Q: The target is a bacterial TlpA family protein disulfide reductase: MGVLFLWMVMAFAAPEMIPTEDVDLVGRTAPPIQAQMMEGGDFSLESLRGSPVVLAFWASWCGPCRNELPALSELAKKRPEVKFFAVNVDREIPPAQRFLDQVKSELPVVWDQQSIALGSFQVLSMPTLFLIDKRGTVKFLKVGYGTASGLTDLEKALDELK

The starting minibinder, 85 residues long, is: SPEEDREYRRELRGQGRQLQSIYEAAVRLEAPAEDKRRLFLRIRNLKISLEESFGVRNPEEREFKIYAFRVHAGLLREDIARLGQ

A model of the two together, with the target as the first chain:
Amino acid sequence: MGVLFLWMVMAFAAPEMIPTEDVDLVGRTAPPIQAQMMEGGDFSLESLRGSPVVLAFWASWCGPCRNELPALSELAKKRPEVKFFAVNVDREIPPAQRFLDQVKSELPVVWDQQSIALGSFQVLSMPTLFLIDKRGTVKFLKVGYGTASGLTDLEKALDELK
Amino acid sequence: SPEEDREYRRELRGQGRQLQSIYEAAVRLEAPAEDKRRLFLRIRNLKISLEESFGVRNPEEREFKIYAFRVHAGLLREDIARLGQ
Repeated sequence: MGVLFLWMVMAFAAPEMIPTEDVDLVGRTAPPIQAQMMEGGDFSLESLRGSPVVLAFWASWCGPCRNELPALSELAKKRPEVKFFAVNVDREIPPAQRFLDQVKSELPVVWDQQSIALGSFQVLSMPTLFLIDKRGTVKFLKVGYGTASGLTDLEKALDELK
Repeated sequence: SPEEDREYRRELRGQGRQLQSIYEAAVRLEAPAEDKRRLFLRIRNLKISLEESFGVRNPEEREFKIYAFRVHAGLLREDIARLGQ
């Protein structure tokens, strides 16, 4: 009842101006991020212009994130020219710290304490990953992580950067 | 628990009504076509996320979905209000 009713009620009359395909952020300048690192110190996305940046949004309750973050940590070692950051969206530190204690990841962690990056990057599920080029343009967005495909799409996107 | 499931579904149905109201406001908004296009994309993505939320069973993920909807719906309302000035 609820699911079917919701879908029937939310069957919008789509205006002809709504695009059929679009990734709202890809091709645009990445929103700014000013935040604290979980390990201490300030993070500024804008200060990273000149290097490609990978932002991996994660939460402590996210099962697939447990496999994604170690894979990204290993990729970061192979791609030292790329700056990798794990962006945590937990409201409280202890669950995030317990997660980090359990996984093999050396990625620096940005804490999105006030959900500003969650909002501006339009993140609605975990994991969500962004590739931002050296000029600050979002080049690639991926929602979800599967161990079979791993990071293949990200690695291809990295290889295609100029 | 069954009671937690009923409360969760009730919250999601309320969010559905909020999103319908946001959509209707965006339709009525007199603003540049590009601004309206971006609003409708965000509304569409939020609608898809809300539909997915009905299948979520993990309690912590449920809390996130409720919270994320509130953040994004709030930003949509703020932007619609700002564009209507």

Where do they meet?

A: Binder helix 2 lies along the target's N-terminal stretch, including Met10, Phe12 and Ile18. Helix 3 covers target Trp61, Val89, Arg91 and much of Ser115 to Met126. All structures and binding effects here are computed, not measured. Each round makes substitutions in the template, the best binder so far.

Q: Do Leu41 to Ile and Tyr67 to Asp weaken or strengthen the grip?

A: Neither; the predicted grip is essentially unchanged. Asp67 trades packing and a hydrogen bond to target Ser115 for a salt bridge with target Arg91, perhaps an even exchange. Ile41 only grazes target Asp22.

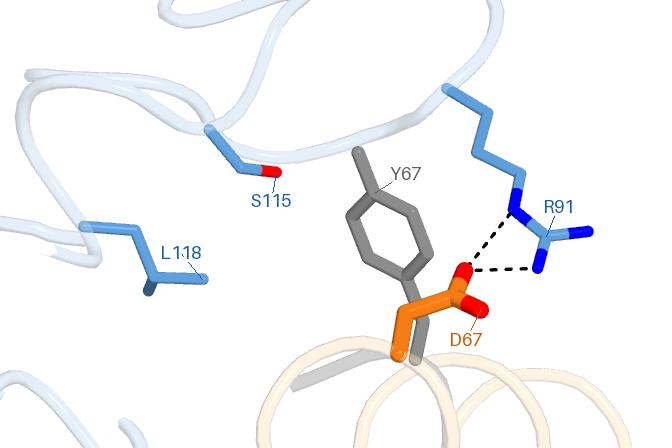
Tyr67 to Asp beside target Arg91, Ser115 and Leu118, with the old side chain gray, the new orange and the target blue. Throughout, dashed lines are the polar contacts of just the one model drawn; only those that persist from model to model count as bonds in the text.

Q: Are Arg42 to Met and Phe64 to Trp a gain or a loss?

A: A wash, as modelled. The pose shifts, but Trp64 keeps phenylalanine's contacts with target Trp61, Val89, Leu118, Leu124 and Met126 and adds Ser125, so this greasy patch seems to accept either ring. Residue 42 stays peripheral.

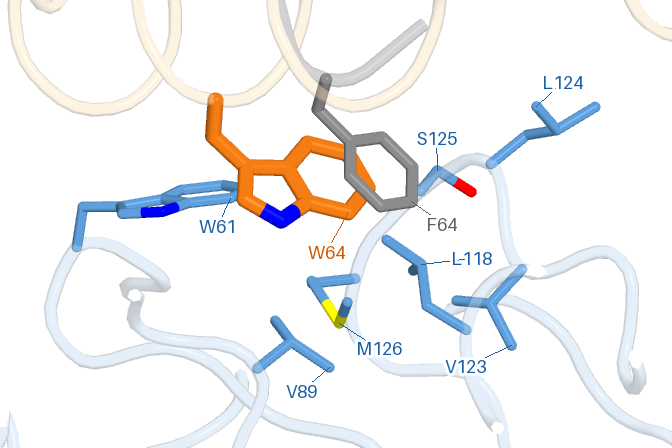
Phe64 to Trp among target Trp61, Val89, Leu118, Leu124 and Met126.

Q: In which direction do Arg13 to Leu and Glu61 to Asp push binding?

A: Sharply downward, by prediction. Residue 13 has no stable contact either way. The shorter Asp61 loses target Trp61, and binder Phe64 leaves target Val89 as the pose moves. Lost reach may matter, though neither substitution is isolated.

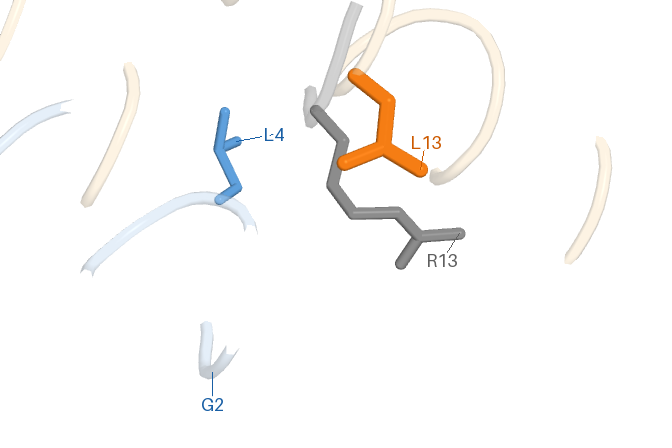
Arg13 to Leu, with target Gly2 and Leu4.

Q: Do Ile43 to Pro and Lys65 to Arg reduce the hold?

A: Yes, the computed hold is greatly reduced. Arg65 loses lysine's hydrogen bond to the backbone of target Leu124. Ile43 had no lasting contact, but proline there could distort helix 2. Either could be responsible.

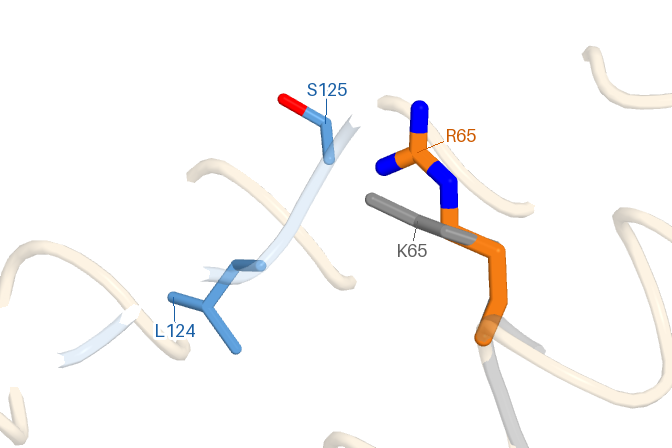
Lys65 to Arg beside target Leu124 and Ser125.

Q: Do Tyr23 to Trp and Ser49 to Val strengthen or weaken the grip?

A: They are predicted to weaken it greatly. The binder shifts, yet Val49 rests on target Leu124 as serine did, and residue 23 merely swaps a glancing contact with target Ala14 for Met10 and Phe12. The contacts leave the drop unexplained.

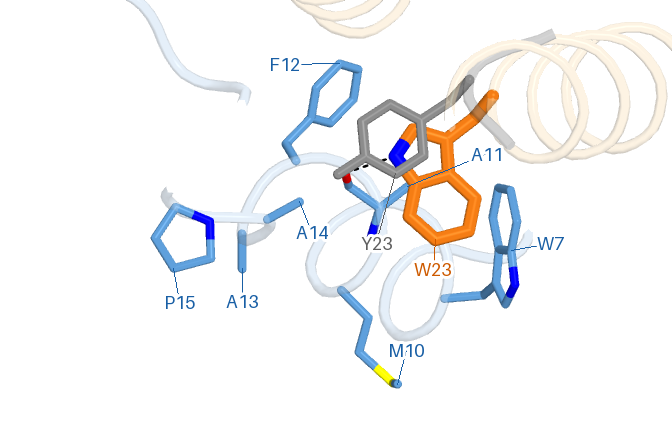
Tyr23 to Trp near target Met10, Phe12 and Ala14.

Q: Is the variant with Tyr23 to Leu and His72 to Phe a gain or a loss?

A: Seemingly a large predicted loss. Leu23 just brushes target Val9. Phe72 packs against target Gly119, Gln122, Val123 and Leu124 but cannot make histidine's hydrogen bond to the Val123 backbone, which may want a polar partner. Binder Phe64 also loses target Val89.

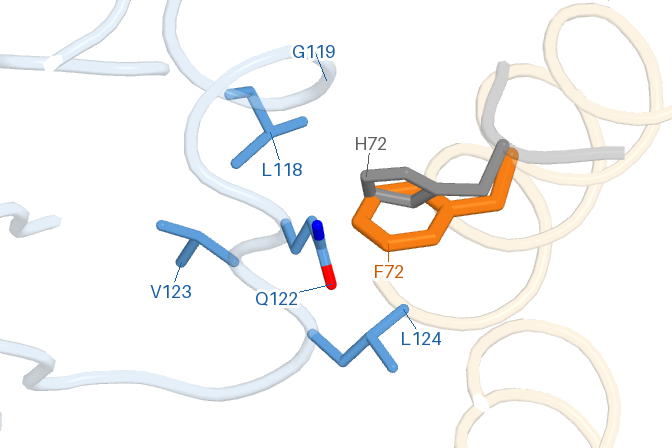
His72 to Phe beside target Gly119, Gln122, Val123 and Leu124.

Q: Which way do Glu52 to Arg and Val71 to Ile push binding?

A: Upward in the prediction, and this becomes the template. Ile71, one carbon larger, packs against target Ser115, which valine only skimmed. Residue 52 has no stable contact before or after, so any effect of its charge reversal is presumably indirect. The credit cannot be divided.

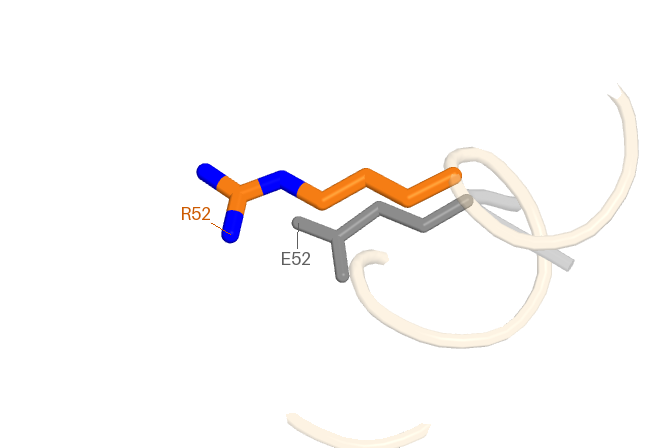
Glu52 to Arg, with no target residue close enough to draw.

Q: Do Arg38 to Leu and Phe64 to Asn reduce the hold?

A: Yes, the expected hold falls steeply, and the binder cannot be placed reliably. Removing Arg38 ends a like-charge approach to target Arg28, but small, polar Asn64 replaces the ring that covered the hydrophobic patch. That ring's loss is the likelier cause.

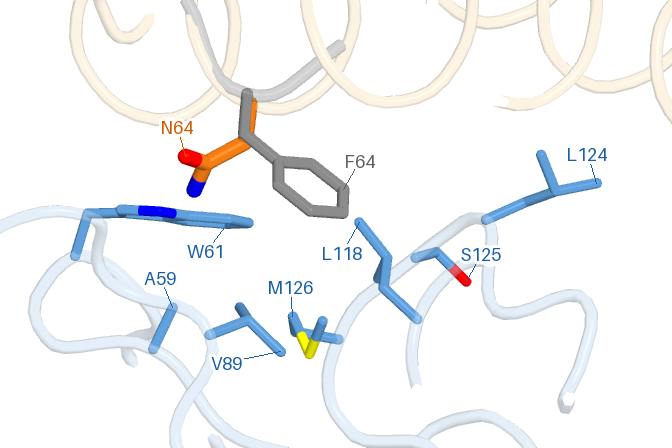
Phe64 to Asn, laid onto the earlier pose, near target Trp61, Val89, Leu118, Leu124 and Met126.

Q: Do Glu60 to Gly and His72 to Gln weaken or strengthen the grip?

A: They strengthen the modelled grip, and both join the template. Gly60 gives up most contact with target Trp61. Gln72 replaces histidine's packing and bond with a hydrogen bond to the backbone of target Gly119. The pose shifts, and binder Arg38 packs against target Arg28. Flexible, polar glutamine may suit this exposed backbone, though Gly60 could contribute.

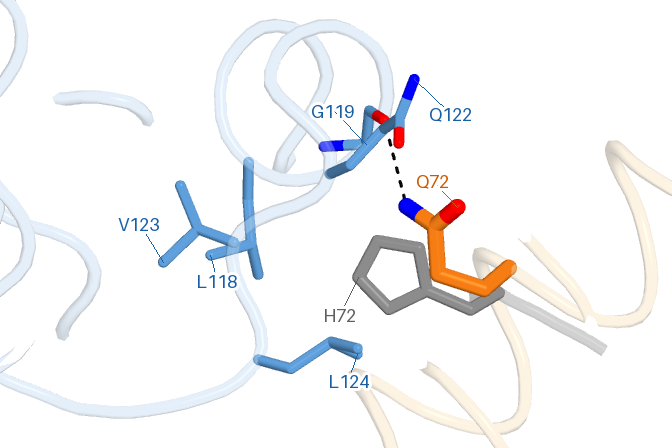
His72 to Gln beside target Gly119, Gln122, Val123 and Leu124.

Q: Are Glu63 to Tyr and Tyr67 to Val a gain or a loss?

A: A predicted loss. Neutral Tyr63 lies against target Arg91 but forfeits glutamate's salt bridge, a plausible cause. Residue 67, by now only lightly engaged, still grazes target Ser115. Binder Leu75 also loses target Gly119.

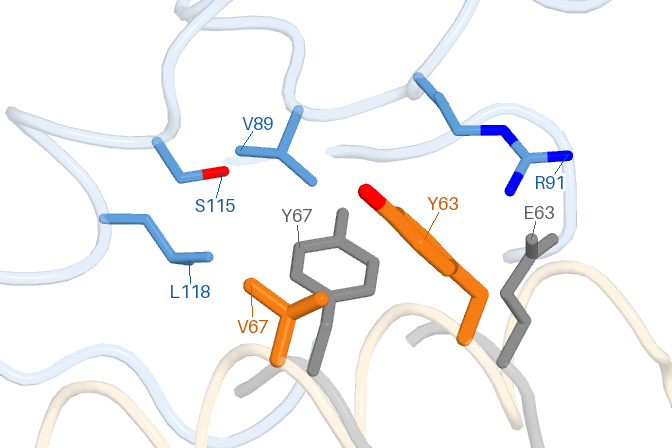
Glu63 to Tyr and Tyr67 to Val near target Val89, Arg91, Ser115 and Leu118.

Q: In which direction do Glu51 to Tyr and Asn58 to Gln push binding?

A: Nowhere; computed binding stays about level. Tyr51 drops faint contacts with target Leu6 and Met10, while loop residue 58 still skims target Trp61. Both seem marginal.

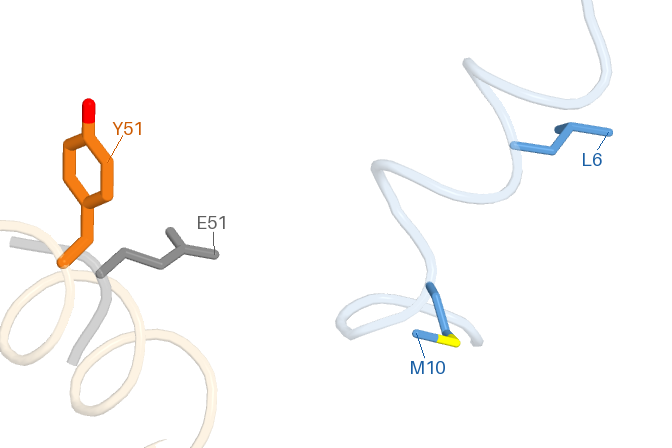
Glu51 to Tyr near target Leu6 and Met10.

Q: Do Tyr23 to Trp and Tyr67 to Asn reduce the hold?

A: No, the predicted hold is about the same. Asn67 gains a hydrogen bond to target Ser115, while Trp23 loses a slight touch on target Phe12. Tolerance of Trp23 here casts suspicion on Val49 earlier, although the template and accompanying substitution differ.

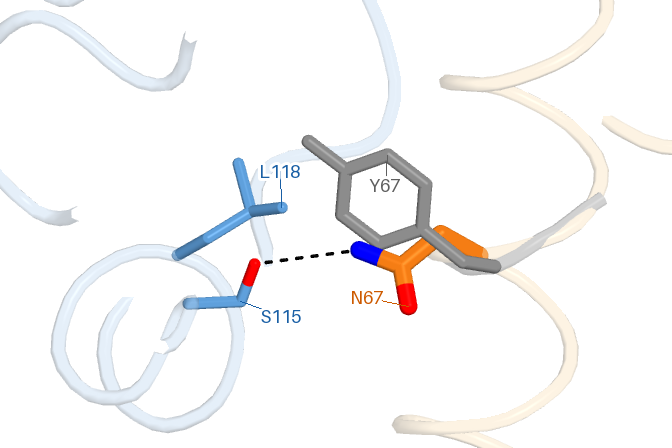
Tyr67 to Asn beside target Ser115 and Leu118, with the old binder laid onto the new pose.

Q: Do Leu41 to Ile and Ile71 to Val weaken or strengthen the grip?

A: Neither, as modelled. Ile41 loosens leucine's packing on target Ile18, Val23 and Asp24. Val71 grazes target Ser115 and Gly119, much as isoleucine does in this template, so the extra carbon appears dispensable here.

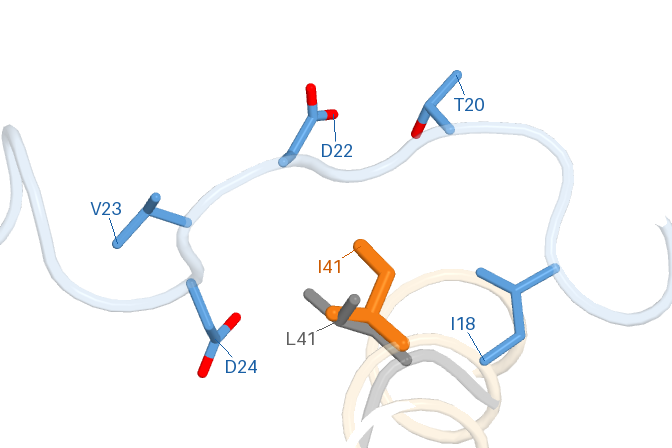
Leu41 to Ile near target Ile18, Thr20, Asp22, Val23 and Asp24.

Q: Are Ser21 to Asp and Leu41 to Arg a gain or a loss?

A: Seemingly neither, by prediction. Arg41 exchanges leucine's packing for a salt bridge with target Asp22; this loop mixes greasy and acidic residues and may accept either chemistry. Residue 21 makes no steady contact in either form.

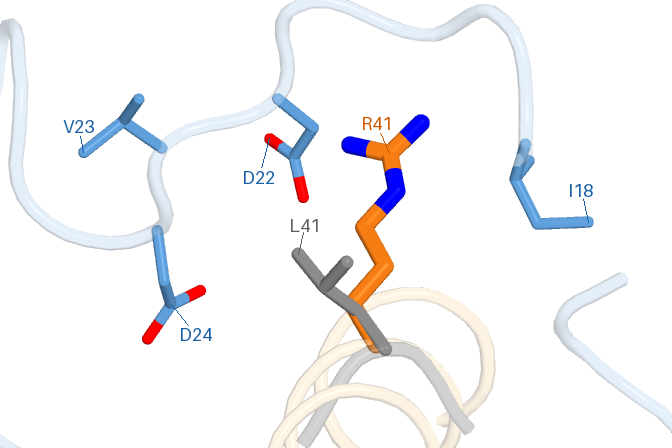
Leu41 to Arg near target Ile18, Asp22, Val23 and Asp24.

Q: Which way do Gln20 to Leu and Ile71 to Phe push binding?

A: Steeply downward in the computation. Leu20 loses glutamine's packing on target Phe12. Phe71 presses on target Gly119, which binder Leu75 loses as the pose shifts. The ring may be too bulky where valine and isoleucine fit, but either substitution could be responsible.

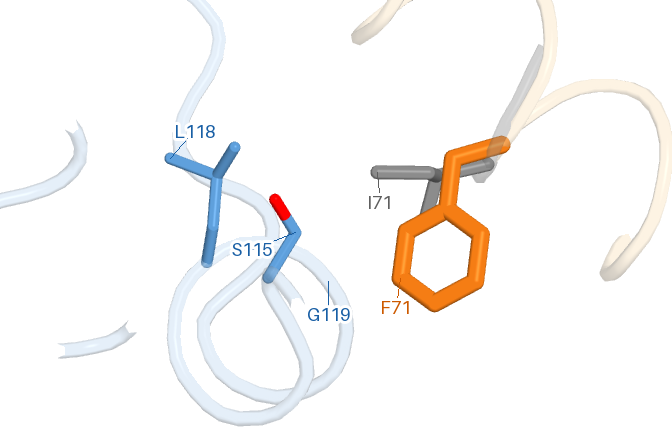
Ile71 to Phe beside target Ser115, Leu118 and Gly119.

Q: Do Arg42 to Tyr and Ile48 to Trp reduce the hold?

A: Yes, the predicted hold is reduced, despite new packing: Tyr42 settles on target Gln122, which arginine only brushed, and Trp48 reaches target Met17 and Thr20. Binder Gln72 switches its backbone bonding from target Gly119 to Leu118 and Val123. These contacts offer no clear explanation.

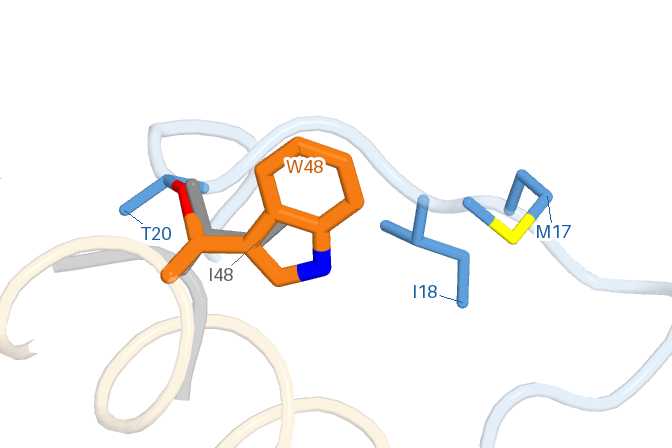
Ile48 to Trp near target Met17, Ile18 and Thr20.

Q: Which design is best overall?

A: The template carrying Glu52 to Arg, Glu60 to Gly, Val71 to Ile and His72 to Gln, with a confidently modelled interface and better predicted binding than the start: SPEEDREYRRELRGQGRQLQSIYEAAVRLEAPAEDKRRLFLRIRNLKISLERSFGVRNPGEREFKIYAFRIQAGLLREDIARLGQ

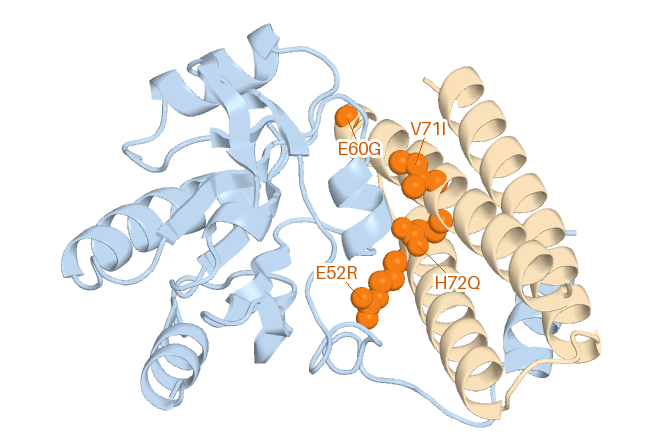
The final complex, target pale blue and binder pale orange, with side chains that differ from the start as orange spheres.

Q: What does this target want from a binder?

A: Substitutions come in pairs, so each preference is an inference. The predictions favor an aromatic ring at binder position 64, over the target's Trp61, Val89, Leu118, Leu124 and Met126. Around it, they favor Glu61 against target Trp61, Glu63 paired with target Arg91, and Lys65 and Gln72 bonding to the backbone of target Leu124 and Gly119. Position 71 suits valine or isoleucine, and Gln20 and Ser49 are worth keeping. Positions 41 and 67 accept varied chemistry.

They disfavor a small polar residue at 64, proline within helix 2, phenylalanine at 71 or 72, and bulky rings added together at 42 and 48.